The target is an antibiotic biosynthesis monooxygenase from Geodermatophilaceae: PTATPTATPTATPTATPTAAAEPVTVTAARVVRPERRGAFERWAEEILAVAAAFPGNLGATLLHPGEGSSEYHLVYRFADEASLAAWEASPQRRSALEQLRGMVDEERFVRVAGLDSFSPVRRSRARAGG

The starting design is an 89-residue minibinder: NLFETFEEAKKDFEEYGKSIIEKVKKISPGEVGKFSKYLSKFLSILEEYLREYEENKENITKEDVREFKELVEKYLVMFVARYLELKSQ

The binder's third helix lies across a sheet that includes target residues T25, T61, L63, H73, V75 and V110, while its first two helices sit near flanking loops. All structures and binding outcomes here are computed, and none comes from an experiment. Each mutant is compared with the parent, the best design so far, and its substitutions carry forward only if it becomes the new parent.

## Positions 73 and 84

We begin with E to Q at position 73 and L to E at position 84. E73 forms a salt bridge with target R108, and L84 covers target G59, A60, T61 and R77. Predicted binding is reduced. Q73 hydrogen-bonds to R108 and E84 to T61, but the leucine's packing is gone, a plausible cost.

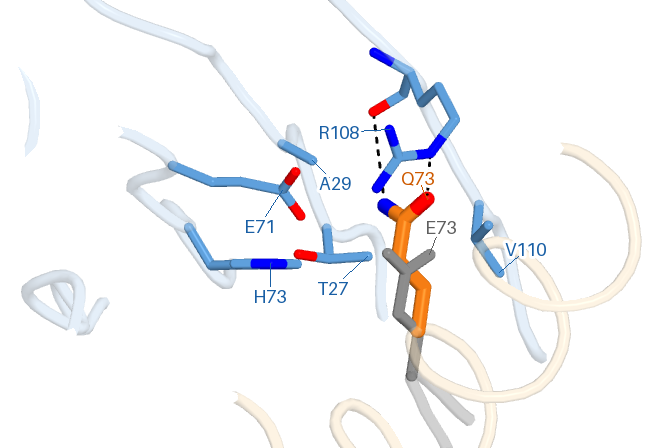
E to Q at position 73, with the old side chain gray, the new one orange, and target residues including H73 and R108 blue. These views use one predicted model apiece and draw its polar contacts as dashes; a bond that most other predictions lack is treated as absent in the text.

## Positions 84 and 88

L to S at position 84 shrinks the same leucine, while S to V at position 88 changes a residue grazing target L58. The calculation strongly disfavors the pair. No reliable bound arrangement emerges, so blaming lost packing is only a guess.

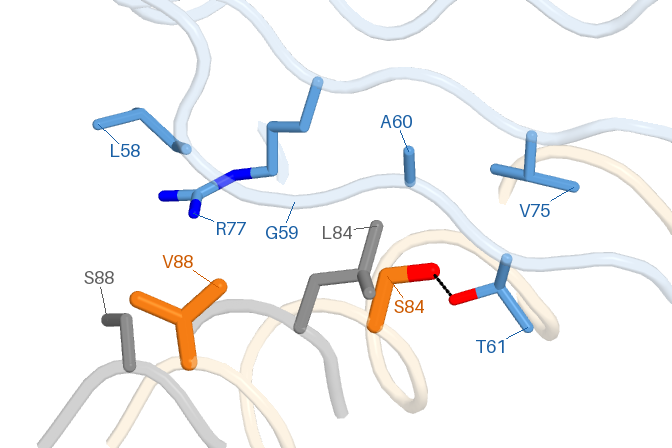
L to S at position 84 and S to V at position 88, with target L58, T61 and R77.

## Positions 42, 73, 78 and 85

This mutant combines F to G at position 42, E to N at 73, M to L at 78 and E to T at 85. F42 and M78 touch target F118, E73 pairs with target R108, and E85 meets target L115. It is expected to be a weaker binder. L78 still packs, but G42 scarcely reaches F118 and N73 lacks the salt bridge. Either loss may contribute.

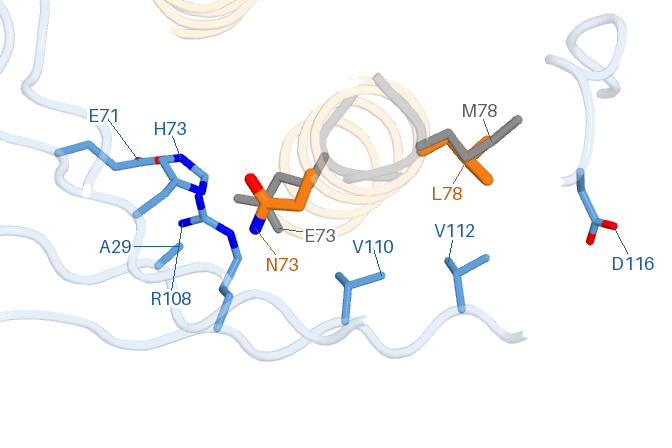
E to N at position 73 and M to L at position 78, with target R108, V110 and V112.

## Positions 12 and 84

Next come D to N at position 12, which brushes target S69 from helix 1, and L to W at position 84, over target G59 to T61. Predicted binding is improved, and this becomes the parent. W84 keeps the leucine's contacts and adds target V75, while N12 meets target G66. The binder also shifts, pairing its K69 with target E71. A broad ring probably suits the surface left open by the small G59 and A60, though neither substitution is tested alone.

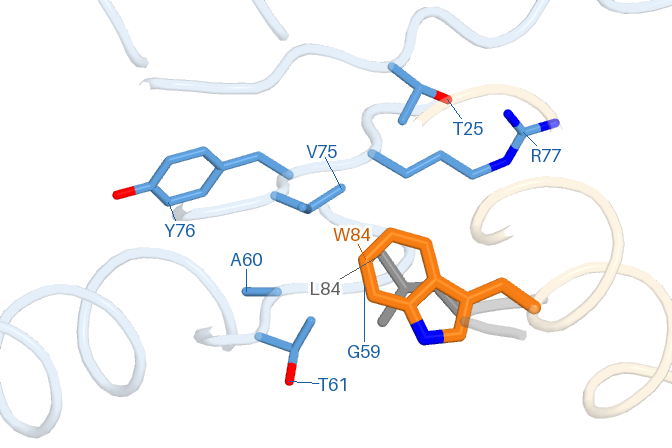
L to W at position 84, with target G59, A60, T61 and V75.

## Positions 15, 34, 38 and 81

The substitutions are E to Q at position 15, K to I at 34, Y to A at 38 and A to M at 81. E15 and K34 make little contact, Y38 hydrogen-bonds to the target backbone at S117 and F118, and A81 touches target R77. Predicted binding falls sharply. A38 cannot make those bonds, and the binder moves, breaking its K69 salt bridge. The bulkier M81 may help push it aside.

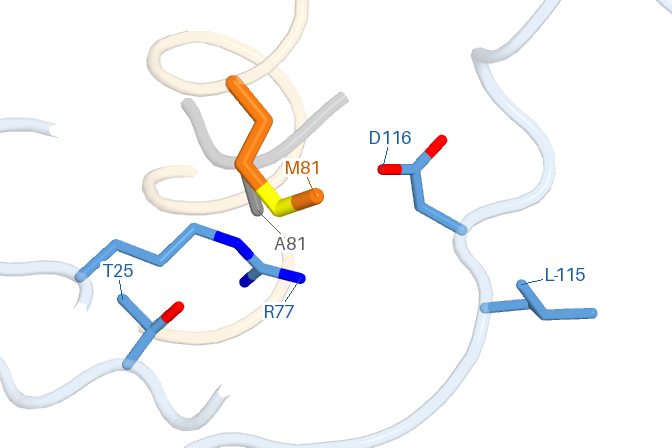
A to M at position 81, with target T25, R77 and L115.

## Positions 16, 53, 66 and 71

Here we have Y to F at position 16, Y to V at 53, R to N at 66 and L to M at 71. Y16 rests on target L63 and R66 on target R108, while the others hardly engage. Predicted binding is essentially unchanged. F16 still meets L63, suggesting the hydroxyl is dispensable.

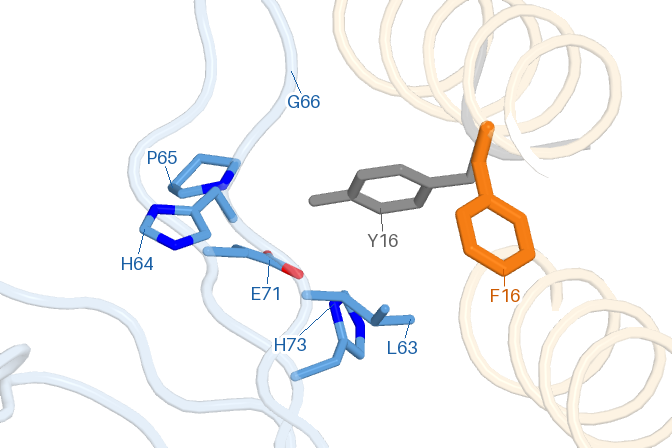
Y to F at position 16, with target L63 and H73.

## Positions 15 and 49

E to D at position 15 shortens a residue with no lasting contact, and Y to F at position 49 alters a ring against target R125. The pair is predicted to be harmless. F49 only skims target R122, so the R125 contact seems to matter little.

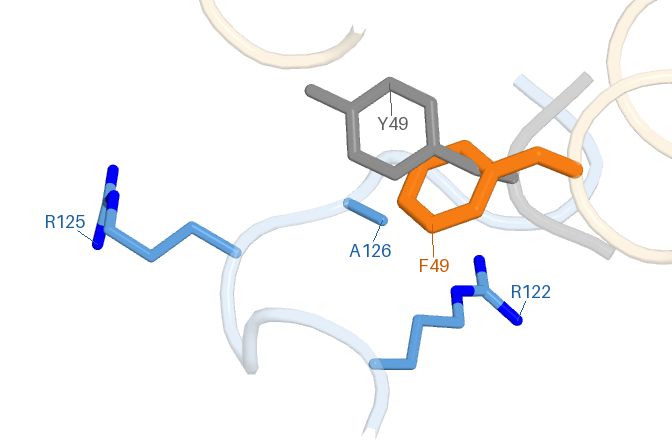
Y to F at position 49, with target R122 and R125.

## Positions 73 and 77

E to D at position 73 and V to A at position 77 shorten two residues facing the sheet. E73 touches target T27, H73, R108 and V110, and V77 touches target T25, T27 and V112. The calculation favors this mutant, making it the parent. Both residues let go of T27 but keep those other partners, and D73 no longer sits close to the negative target E71. Less repulsion or an easier fit against the sheet could explain the gain.

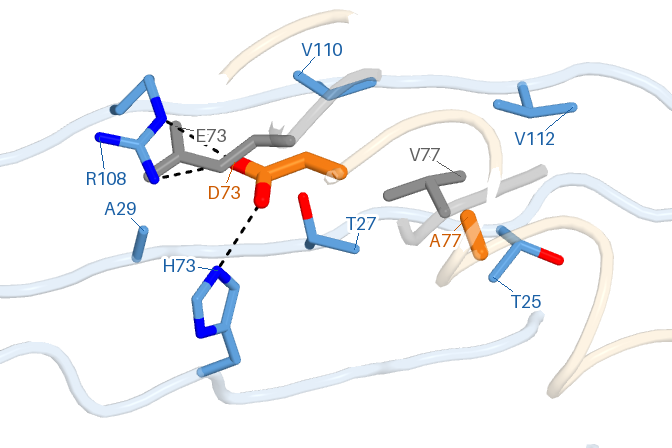
E to D at position 73 and V to A at position 77, with target T25, T27, H73 and R108.

## Positions 66, 69, 78 and 85

This mutant carries R to D at position 66, K to E at 69, M to D at 78 and E to L at 85. On the target, R66 touches R108, M78 lies against D116 and S117, and K69 and E85 form salt bridges with E71 and R77. The combination is predicted to be harmful. Both bridges disappear, and although E69 pairs with R108, it sits near the like-charged E71. D78 hydrogen-bonds to S117, but its charge may suit this partly hydrophobic loop poorly.

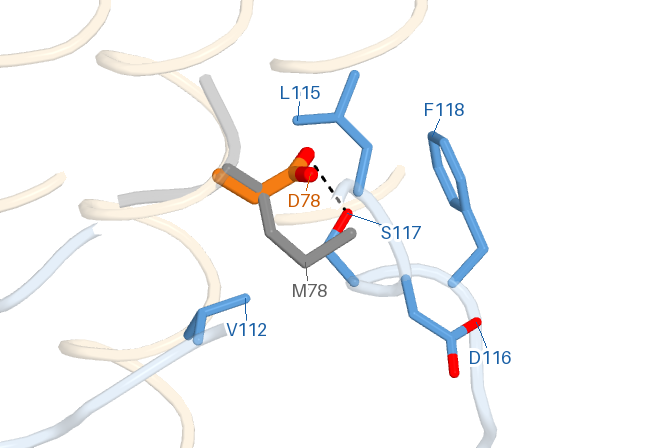
M to D at position 78, with target L115, D116, S117 and F118.

## Positions 16 and 67

Y to P at position 16 removes a ring from target L63, and E to Y at position 67 replaces a residue without a stable partner. Predicted binding holds steady. Proline often disrupts helices, but here it keeps the L63 contact, and new hydrogen bonds from binder N12 may compensate.

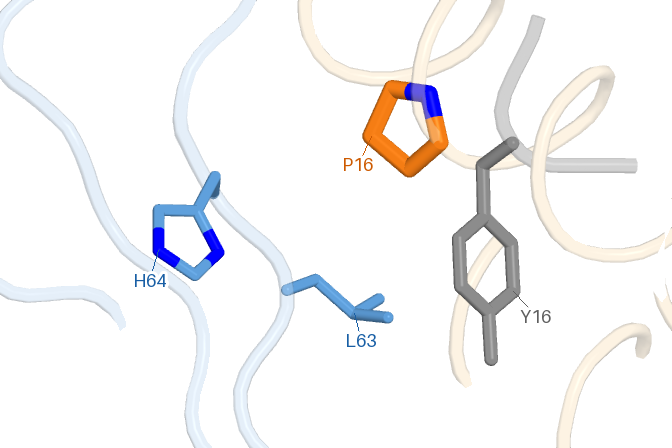
Y to P at position 16, with target L63 and H64.

## Positions 8, 48, 80 and 82

Now come E to Q at position 8, E to K at 48, V to F at 80 and R to L at 82. V80 touches target V75 and R82 target L115, while the glutamates make little or no contact. This is expected to be a stronger binder and becomes the parent. F80 spans target T61, L63 and V75, L82 stays on L115, and Q8 hydrogen-bonds to the backbone of target E67. Wider hydrophobic coverage of the sheet is a likely reason, though the contributions cannot be separated.

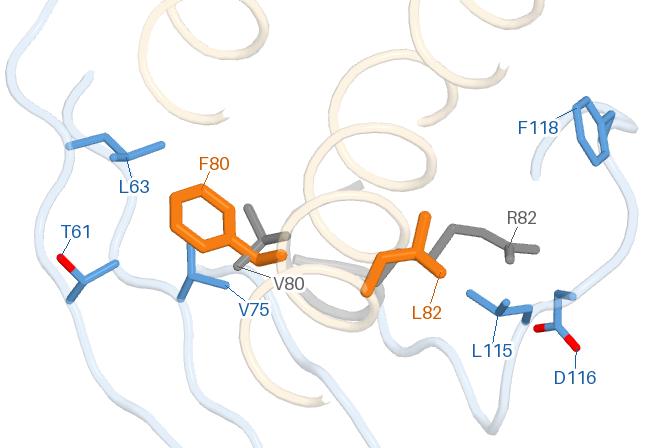
V to F at position 80 and R to L at position 82, with target T61, L63, V75 and L115.

## Positions 16 and 77

Y to I at position 16 accompanies A to Q at position 77. Y16 contacts target L63 and H64, and A77 sits against target T25 and V112. A much weaker binder is predicted. I16 nearly loses L63, while Q77 gains contacts, including hydrogen bonds to target T27 and V110. Elsewhere, binder K74 loses its bonds to target S117 and S119. Since proline was tolerated at 16, crowding by glutamine is the likelier cause.

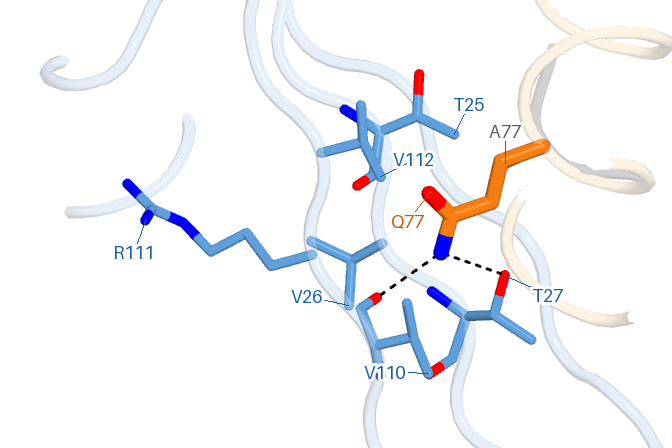
A to Q at position 77, with target T25, T27, V110 and V112.

## Positions 12 and 69

N to D at position 12 changes the residue on target G66, and K to Y at position 69 replaces the partner of target E71. The calculation disfavors this mutant. Y69 keeps a contact with target R108 but has no salt bridge, and D12 loosens from G66. Both losses plausibly count.

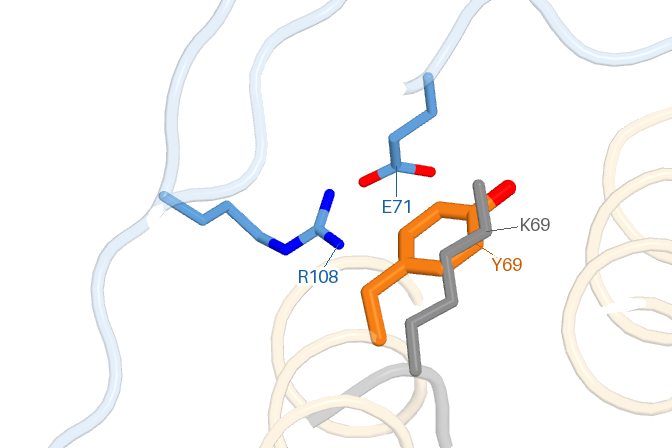
K to Y at position 69, with target E71 and R108.

## Positions 66 and 67

The substitutions are R to H at position 66, which contacts target E107 and R108, and E to Q at position 67, which pairs with target R127. Predicted binding stays about level. H66 retains only R108 and Q67 disengages, suggesting that these peripheral polar contacts add little.

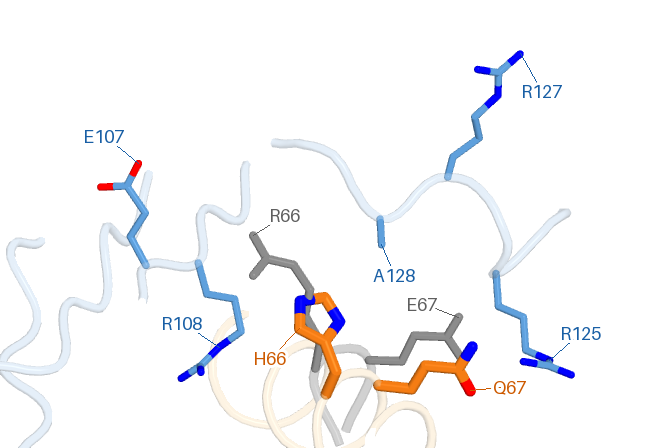
R to H at position 66 and E to Q at position 67, with target E107, R108 and R127.

## Positions 45 and 73

I to K at position 45 alters a contact with target F118, and D to G at position 73 deletes the side chain bonded to target H73 and R108. Together they are predicted to be harmless. Those contacts vanish, but the G73 backbone hydrogen-bonds to target T27. Close approach may make up for the missing charge.

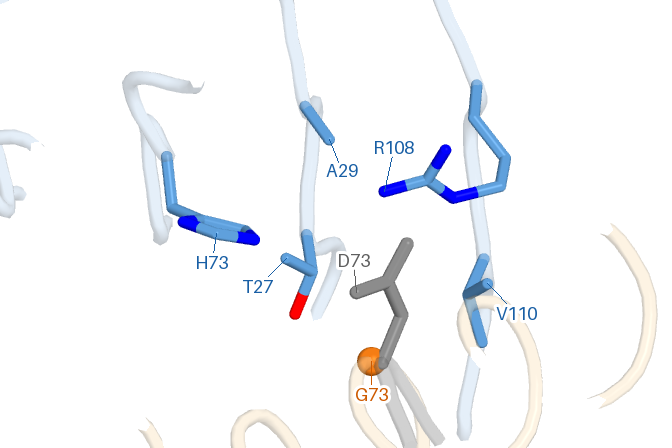
D to G at position 73, with target T27, H73 and R108.

## Positions 67 and 82

E to D at position 67 and L to I at position 82 change the residues touching target R127 and L115, respectively. The calculation shows no clear preference. Neither new residue holds its contact, so both interactions look optional.

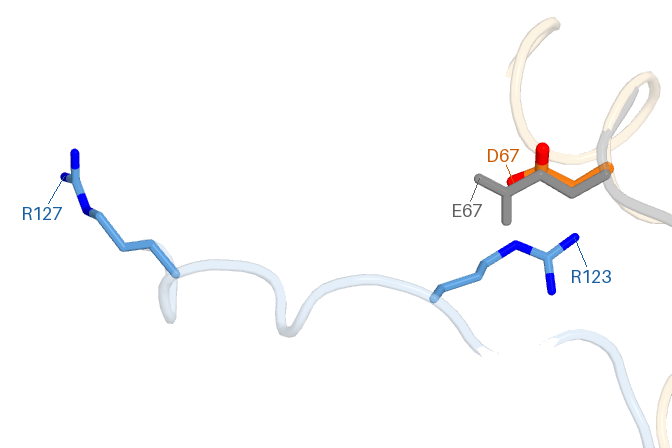
E to D at position 67, with target R123 and R127.

## Positions 63 and 66

E to D at position 63 shortens a residue against target R127, while R to Y at position 66 replaces one bonded to the backbone of target E107. Predicted binding barely moves. D63 loses contact and Y66 keeps only target R108, again suggesting a tolerant end of helix 3.

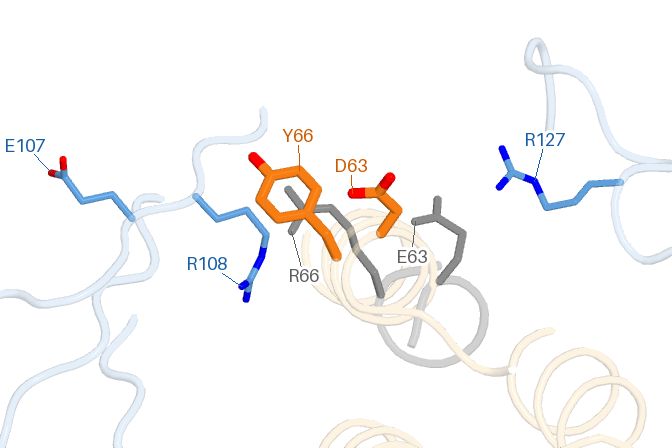
E to D at position 63 and R to Y at position 66, with target E107, R108 and R127.

## Positions 70 and 76

E to K at position 70 reverses a charge paired with target R123, and L to M at position 76 changes a residue on target L63 and H73. The predicted effect is neutral. The salt bridge goes, but both residues keep their packing, which may matter more here.

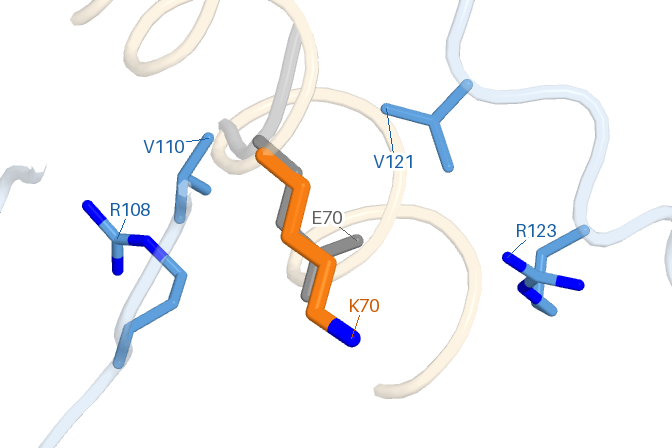
E to K at position 70, with target R108, V110 and R123.

## Positions 16, 67, 71 and 78

This mutant has Y to W at position 16, E to Y at 67, L to N at 71 and M to Q at 78. The old residues' target partners include L63, R127, P120 and F118, respectively. It is expected to bind about as well as the parent. W16 keeps L63, and the other three hydrogen-bond to the target's loop backbone, perhaps offsetting lost packing.

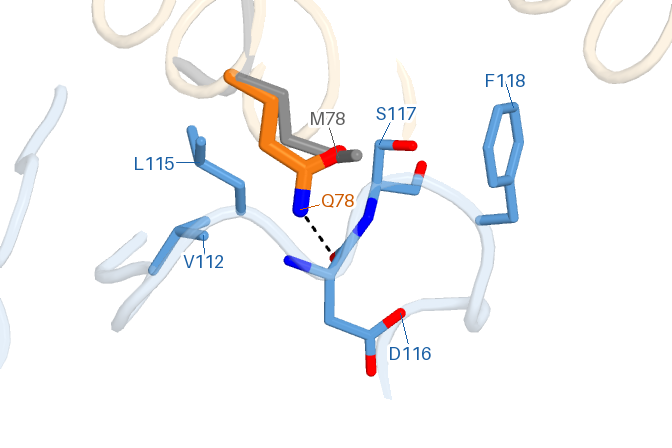
M to Q at position 78, with target V112, D116 and S117.

## What this target wants

The best design is the parent created by the substitutions at positions 8, 48, 80 and 82: NLFETFEQAKKNFEEYGKSIIEKVKKISPGEVGKFSKYLSKFLSILEKYLREYEENKENITKEDVREFKELVDKYLAMFFALYWELKSQ

It differs from the start by Q8, N12, K48, D73, A77, F80, L82 and W84. It is expected to be a far stronger binder, and its interface is modelled with confidence.

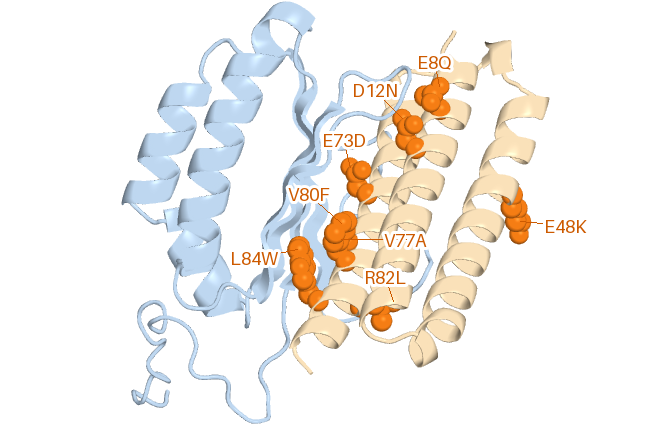
The final complex, with the target pale blue, the binder pale orange and the substituted side chains as orange spheres.

The predictions favor a third helix that combines large and small side chains against the sheet, although substitutions always came in groups and individual roles are inferred. Aromatics at binder positions 80 and 84 cover the target patch around G59, T61, L63 and V75. Alanine suits position 77, and aspartate suits 73, where glycine is also tolerated. Around this core, the predictions favor keeping binder N12 near target G66, K69 paired with target E71, and Y38 and F42 near target F118.

The disfavored mutants suggest avoiding serine or glutamate at 84, long side chains at 77 and perhaps 81, and an acid at 78. Binder positions 63, 66, 67, 70 and 71 accept substitutions with little predicted effect, even when a salt bridge is lost.